The target is 7,8-dihydroneopterin aldolase from Eisenbacteria bacterium: MDRMSLVNMVLFPRLGVTEWEKEGVNKVALDLDLYLDMEAAAREDRMSATVDYSEVYTRVQEVSKVRKYHLIESLTHDIVQTVFESFPQVVRVVARLRKKNLPFDANLDHVEVSLDRSR

The starting binder is a nanobody: QVQLQESGGGLVQAGGSLRLSCAKSGRTSGFSVMGWFRQAPGKEREFVAAISLLIGETNYADSVKGRFTILRDKGMNTAYLQMNSLEPEDTAVYYCAAGSILGVSLEEYQFWGQGTQVTVSS

Here is the predicted structure of the unmutated complex.
């Protein structure tokens, strides 16, 4: 199945307690794979036959800001649900959200949450 | 710019119900939260309910919990306020508002409708 990916989208979500939000320590990075049939768009060179990735980008940024999230799993869930609700052409979404700034001393690069959902 | 059009207000007897609607037009990105505020004569405008059109999360004033329900259109352009078990104290002008944060304060809402009158008679 054809796929469109938004790779390494940086987000600054509202996570945790208010003071942490003011310091801007809530940076995460997202890979978003959107599965849809691209044959018509590719043949016809027509925007209406595909997903507008700038709209996807904007919607994801809005979801990250709309409320405080205590879990990156919940943010990732809301991102996936928003994609399905906003972009009917998309039949499967894989979202991988990475957080490097961890609340404990860790000798690892990041924690990643991966959700894979189909309609 | 975002424009908001309320409808559904009117006169109803105590214990009755009304459904308000608010249609949003214009640019949809960045202003995905819709809320309802109300203002009774001689009082300050107060928060009633809000919903994110993107994620469906809601917030309610304590005074309306269990009686009012805020709902969204899946097309993300309309919010509804179902008001049940109405009391005379619910009499007010109800204003639709739009913003980017699911908040309870007037300052978090950048766009406002003209208001619709709800009158609850005893």
């Amino acid at each position: 199945m054809d796929r469109m990916s938004l790779v390494n989208m940086v987000l600054f979500p509202r996570l945790g307690v208010t003071e942490w939000e003011k310091e801007g320590v809530n940076k995460v990075a997202l890979d978003l794979d959107l599965y849809l049939d691209m044959e018509a768009a590719a043949r016809e060179d027509r925007m209406s036959a595909t997903v507008d990735y700038s709209e996807v980008y904007t919607r994801v940024q809005e979801v990250s800001k709309v409320r405080k999230y205590h879990l990156i799993e919940s943010l990732t869930h809301d991102i996936v649900q928003t994609v399905f609700e906003s972009f009917p052409q998309v039949v499967r979404v894989v979202a991988r959200l990475r957080k490097k700034n961890l609340p404990f001393d860790a000798n690892l690069d990041h924690v990643e949450v991966s959700l894979d959902r189909s309609r | 710019q975002v424009q908001l059009q309320e409808s559904g207000g009117g006169l109803v007897q105590a214990g009755g119900s009304l459904r308000l609607s608010c249609a949003k037009s214009g640019r949809t990105s960045g202003f995905s939260v819709m809320g309802w505020f109300r203002q009774a004569p001689g009082k300050e405008r107060e928060f009633v309910a809000a919903i994110s059109l993107l994620i469906g999360e809601t917030n309610y004033a304590d005074s309306v919990k269990g009686r009012f329900t805020i709902l969204r259109d899946k097309g993300m352009n309309t919010a509804y306020l179902q008001m049940n078990s109405l009391e005379p104290e619910d009499t007010a002008v109800y204003y639709c508002a739009a913003g980017s944060i699911l908040g309870v304060s007037l300052e978090e809402y950048q766009f406002w409708g003209q208001g619709t009158q709800v009158t609850v008679s005893s």

The site is a helical face of the target and its adjoining loops, with hydrophobic Val63 and Val66 among charged residues such as Glu62, Arg67, Asp78 and Glu85. The nanobody reaches it with its binding loops (CDR1, CDR2 and CDR3) and a little framework. Numbering is sequential along each chain.

Structures and binding changes alike are computed, not measured. Every mutation is made on the incumbent, the best binder so far.

## Positions 28 and 54

Does the variant with Thr28 to Asp and Leu54 to His at least match the incumbent? No, its predicted binding falls far short.

Thr28 in CDR1 has no steady contact, while Leu54 in CDR2 rests against target Glu62 and Val63. The variant finds no reliable pose. Polar histidine may suit that patch poorly, though either mutation could be responsible.

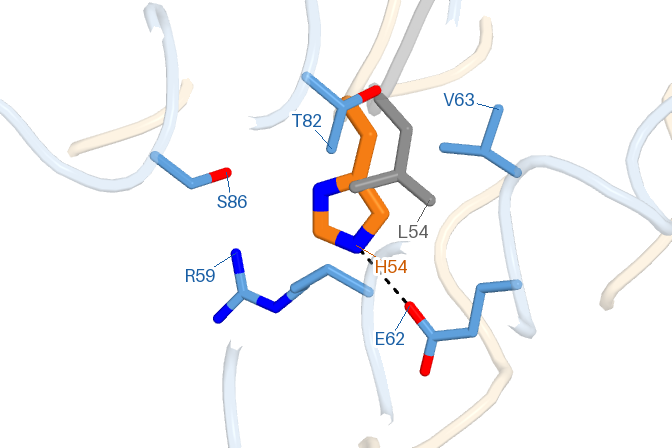
Leu54 to His near target Glu62 and Val63, with the old side chain gray, the new one orange and target residues blue. In every panel, a dashed line is a polar contact in that particular model; the description keeps to bonds found in a majority of the models.

## Positions 29 and 32

Do Ser29 to Leu and Ser32 to Arg weaken or strengthen binding? They are predicted to weaken it.

Both CDR1 serines graze target Glu62. Arginine could in principle pair with that acid, but the variant has no dependable placement, perhaps because larger side chains crowd this edge.

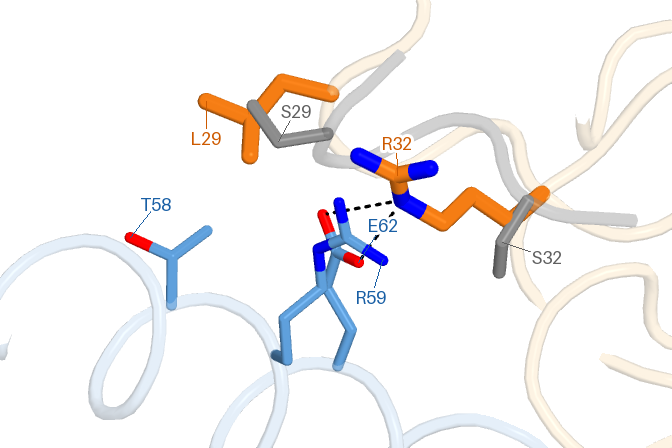
Ser29 to Leu and Ser32 to Arg, with target Thr58, Arg59 and Glu62.

## Positions 52 and 101

Do Ser52 to Tyr and Ile101 to Glu favour binding or disfavour it? The prediction strongly disfavours the pair.

Ser52 in CDR2 brushes target Val66, and Ile101 in CDR3 brushes target Arg14, Lys65 and Val66. Despite the positive charges awaiting the glutamate, no convincing pose emerges, and the two effects cannot be separated.

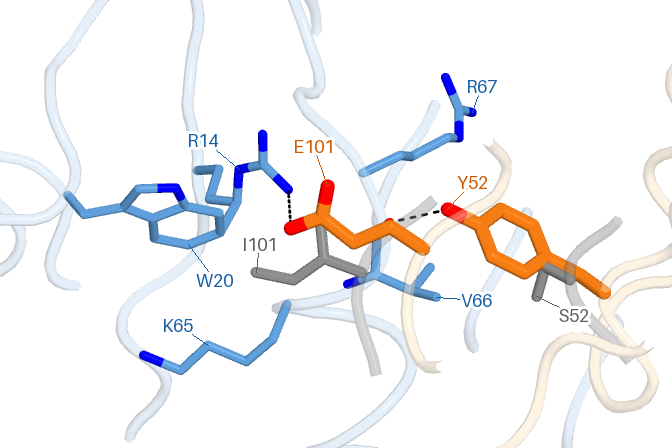
Ser52 to Tyr and Ile101 to Glu, with target Arg14, Lys65 and Val66.

## Positions 29 and 55

Does the nanobody bind better with Ser29 to Gln and Ile55 to Tyr? No, it is predicted to bind much worse.

Ile55 in CDR2 nestles against target Val63, Val66, Arg67 and Asp78. The variant's placement is uncertain, and a rigid ring may not fit where the branched chain does.

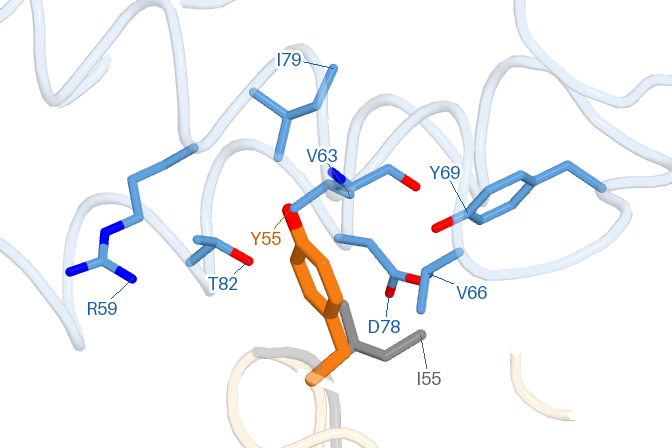
Ile55 to Tyr, overlaid on the earlier pose, with target Val63, Val66 and Asp78.

## Another pair at 29 and 55

What do Ser29 to Tyr and Ile55 to Phe do to affinity? They lower it sharply in the prediction.

Phenylalanine lacks tyrosine's hydroxyl, yet again no trustworthy pose forms. Ring bulk at 55 is a suspect, but both variants also enlarge Ser29.

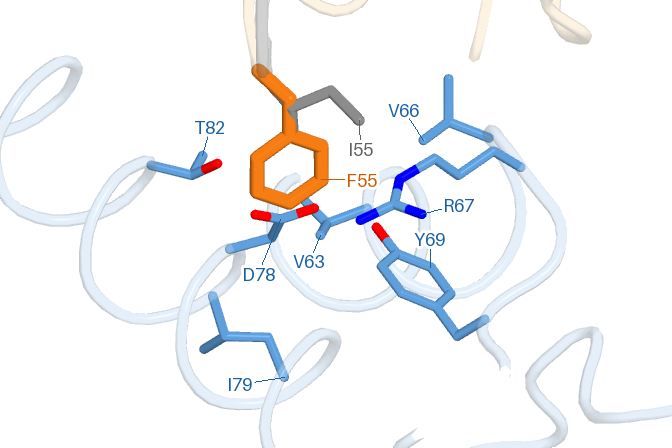
Ile55 to Phe, overlaid on the earlier pose, with target Val63, Val66 and Arg67.

## Positions 32 and 55

Does the variant with Ser32 to Lys and Ile55 to Pro hold its own against the incumbent? No, its modelled binding is far poorer.

It has no settled pose. Proline restricts the backbone and has less reach toward the target's valines, while lysine lengthens a side chain already touching target Glu62. Either could matter.

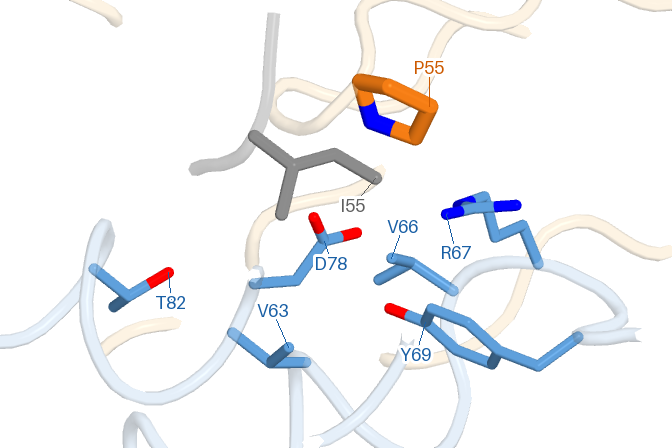
Ile55 to Pro, with target Val63, Val66 and Asp78.

## Position 101

Does Ile101 to Tyr weaken or strengthen binding? It strengthens predicted binding, and this variant becomes the incumbent.

Where isoleucine only skims the target, tyrosine lies against target Arg14 and Arg67. Aromatic rings pair well with arginine's flat, charged tip and long stem, which probably explains the gain.

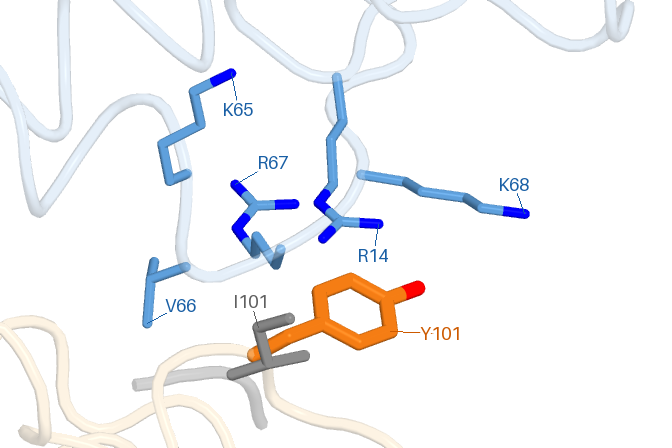
Ile101 to Tyr, with target Arg14 and Arg67.

## Position 102

Does Leu102 to Phe favour binding or disfavour it? It heavily disfavours modelled binding.

Leu102 in CDR3 makes a backbone-to-backbone hydrogen bond with target Val66. Phenylalanine has the same backbone atoms, yet the variant cannot be placed reliably, suggesting that the ring is hard to accommodate.

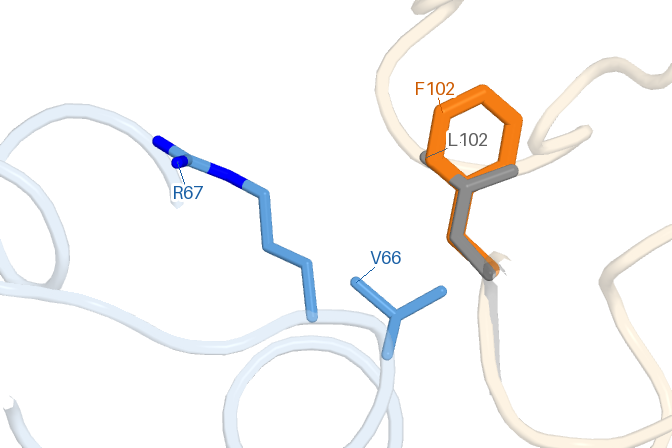
Leu102 to Phe, with target Val66 and Arg67.

## Positions 29 and 101

Is binding better with Ser29 to Asn and Tyr101 to Leu? No, it is expected to be much worse.

Leucine removes the ring lying against target Arg14 and Arg67, and no clear pose remains. That fits an aromatic preference at 101, although Asn29 may contribute.

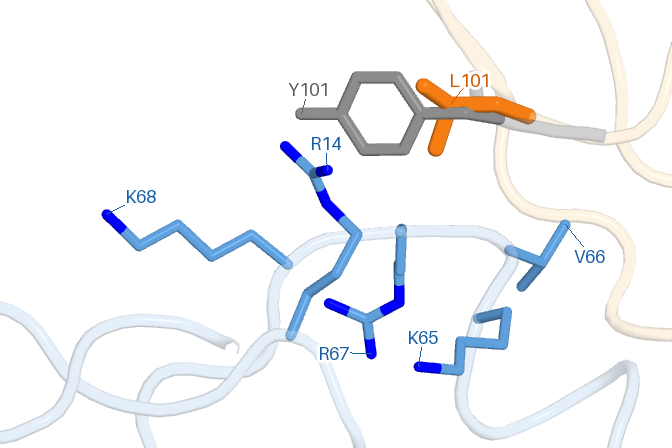
Tyr101 to Leu, with target Arg14 and Arg67.

## Positions 52 and 55

What do Ser52 to Tyr and Ile55 to Leu do to affinity? They raise predicted affinity, and both are carried forward.

Tyr52 covers target Val63 and Val66, which serine scarcely reaches, while Leu55 sits against target Asp78 and Gln81. Binder Leu54 moves from target Glu62 to Thr82 and Glu85. Binder Glu57 gains a salt bridge to target Arg67, and framework Arg72 loses its bridge to target Glu85.

The ring seems to take over the valine patch as CDR2 shifts. Tyr52 is evidently workable, so its earlier setback may reflect its partner, Glu101.

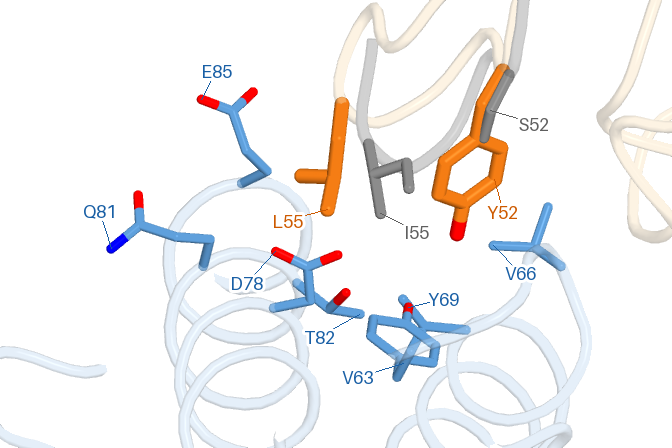
Ser52 to Tyr and Ile55 to Leu, with target Val63, Val66, Asp78 and Gln81.

## Positions 54 and 55

Does the variant with Leu54 to Ile and Leu55 to Ile measure up to the incumbent? Yes, it surpasses it in predicted binding and takes its place.

Ile54 keeps contact with target Thr82 but gives up Glu85. The restored Ile55 holds target Asp78 and Gln81 and adds Thr82 and Glu85. Isoleucine branches closer to the backbone than leucine, which may fit this helix surface more snugly.

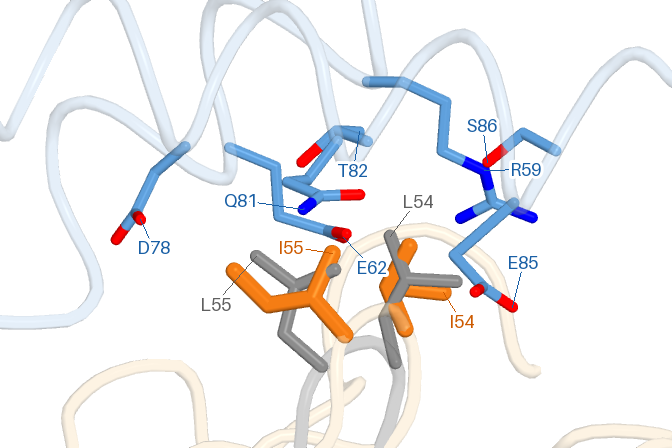
Leu54 to Ile and Leu55 to Ile, with target Asp78, Gln81, Thr82 and Glu85.

## Positions 52 and 57

Do Tyr52 to Arg and Glu57 to Lys weaken or strengthen binding? They greatly weaken it in the prediction.

Glu57 in CDR2 now lies near target Asp78, a like charge, so lysine looks attractive. But arginine replaces the ring covering target Val63 and Val66, and no credible pose results. Losing that cover may outweigh any charge benefit.

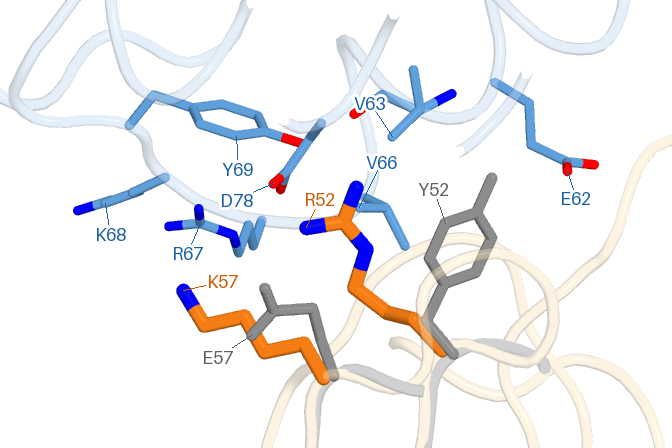
Tyr52 to Arg and Glu57 to Lys, overlaid on the earlier pose, with target Val63, Val66 and Asp78.

## Position 57

Does Glu57 to Ser favour binding or disfavour it? It favours predicted binding, giving a new incumbent.

Small, neutral serine makes only glancing contact with target Asp78. The benefit probably comes from removing repulsion between the two acids.

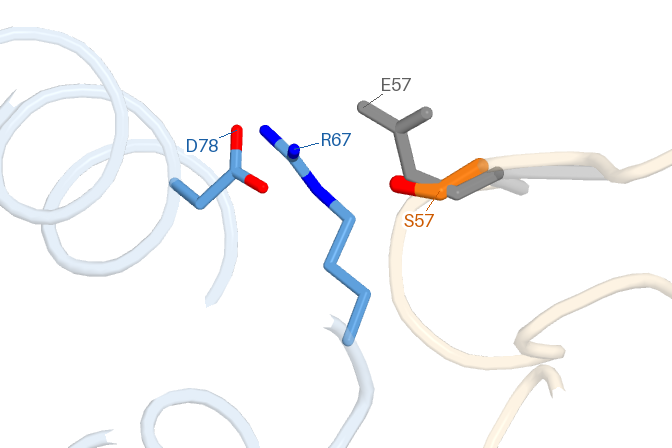
Glu57 to Ser, with target Arg67 and Asp78.

## Positions 30 and 32

Does the nanobody bind better with Gly30 to Asp and Ser32 to Gly? No, its computed binding is far worse.

In the incumbent, Ser32 hydrogen-bonds to target Glu62 and Gly30 sits just beside that acid. The mutations remove the hydroxyl and bring a negative charge close, and either might explain why the pose becomes uncertain.

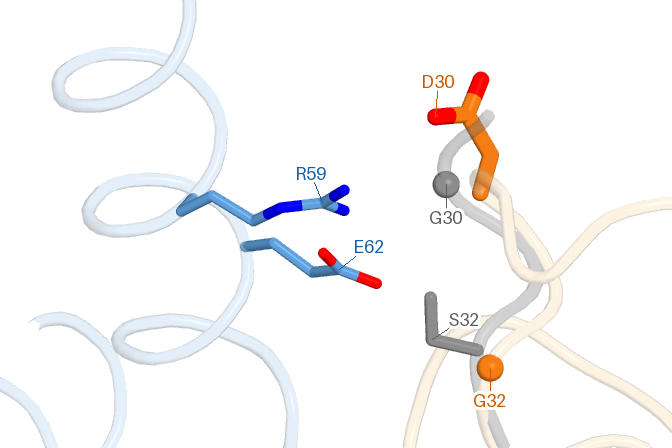
Gly30 to Asp and Ser32 to Gly, with target Arg59 and Glu62.

## Position 102 revisited

What does Leu102 to Phe do to this incumbent's affinity? It lowers predicted affinity steeply.

Phenylalanine keeps the backbone bond to target Val66 and the contact with target Arg67, and adds packing against Val66. Elsewhere, however, binder Ser32 and Tyr52 lose their hydrogen bonds to target Glu62, and Tyr52 no longer rests against it. The ring appears to gain local contact by nudging the other loops out of position.

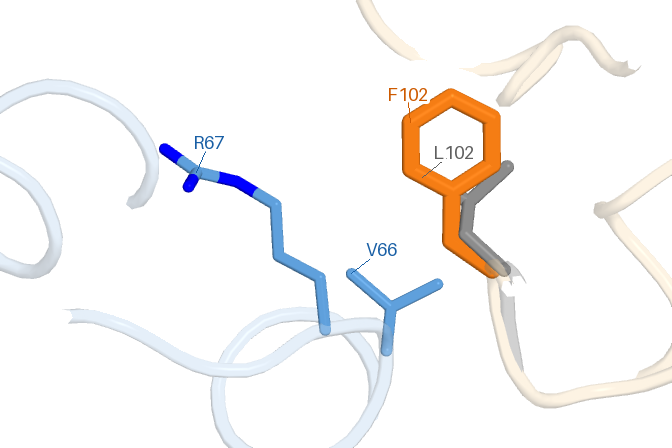
Leu102 to Phe, with target Val66 and Arg67.

## Position 54

Is the Ile54 to Leu variant at least as good as the incumbent? No, it falls short in predicted binding.

Ile54 touches target Arg59 and Thr82, but leucine keeps only Arg59, and binder Ser32 loses its hydrogen bond to target Glu62. This lone reversal suggests that isoleucine's shape helped the earlier double mutation.

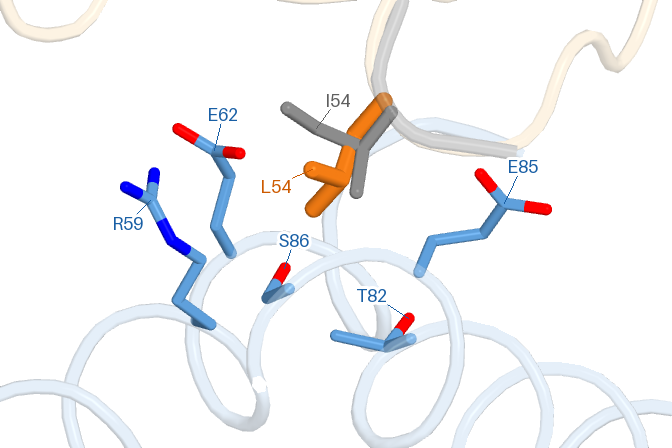
Ile54 to Leu, with target Arg59, Glu62 and Thr82.

## What the target wants

The best design overall carries Ser52 to Tyr, Leu54 to Ile, Glu57 to Ser and Ile101 to Tyr. It has a confidently modelled interface and far better predicted binding than the start: QVQLQESGGGLVQAGGSLRLSCAKSGRTSGFSVMGWFRQAPGKEREFVAAIYLIIGSTNYADSVKGRFTILRDKGMNTAYLQMNSLEPEDTAVYYCAAGSYLGVSLEEYQFWGQGTQVTVSS

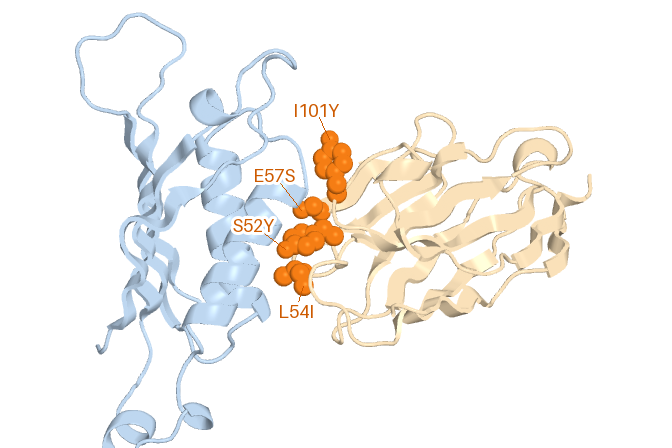
The final complex, target pale blue and binder pale orange, with side chains that differ from the start as orange spheres.

The predictions favour tyrosine at two binder positions: 52, covering target Val63 and Val66 and hydrogen-bonding to Glu62, and 101, against target Arg14, Val66 and Arg67. They favour isoleucine at 54 and 55, along target Arg59, Asp78, Gln81 and Thr82, and a small neutral residue at 57. The preferred design also keeps Ser32 bonded to target Glu62, Leu102 with its backbone bond to target Val66, and framework Met76 against target Glu85.

The clearest choices to avoid, by these predictions, are phenylalanine at 102, leucine at 54 and an acid at 57. Rings or proline at 55, larger residues at 29 and replacements for Ser32 also fare poorly, though each was tested only alongside another mutation.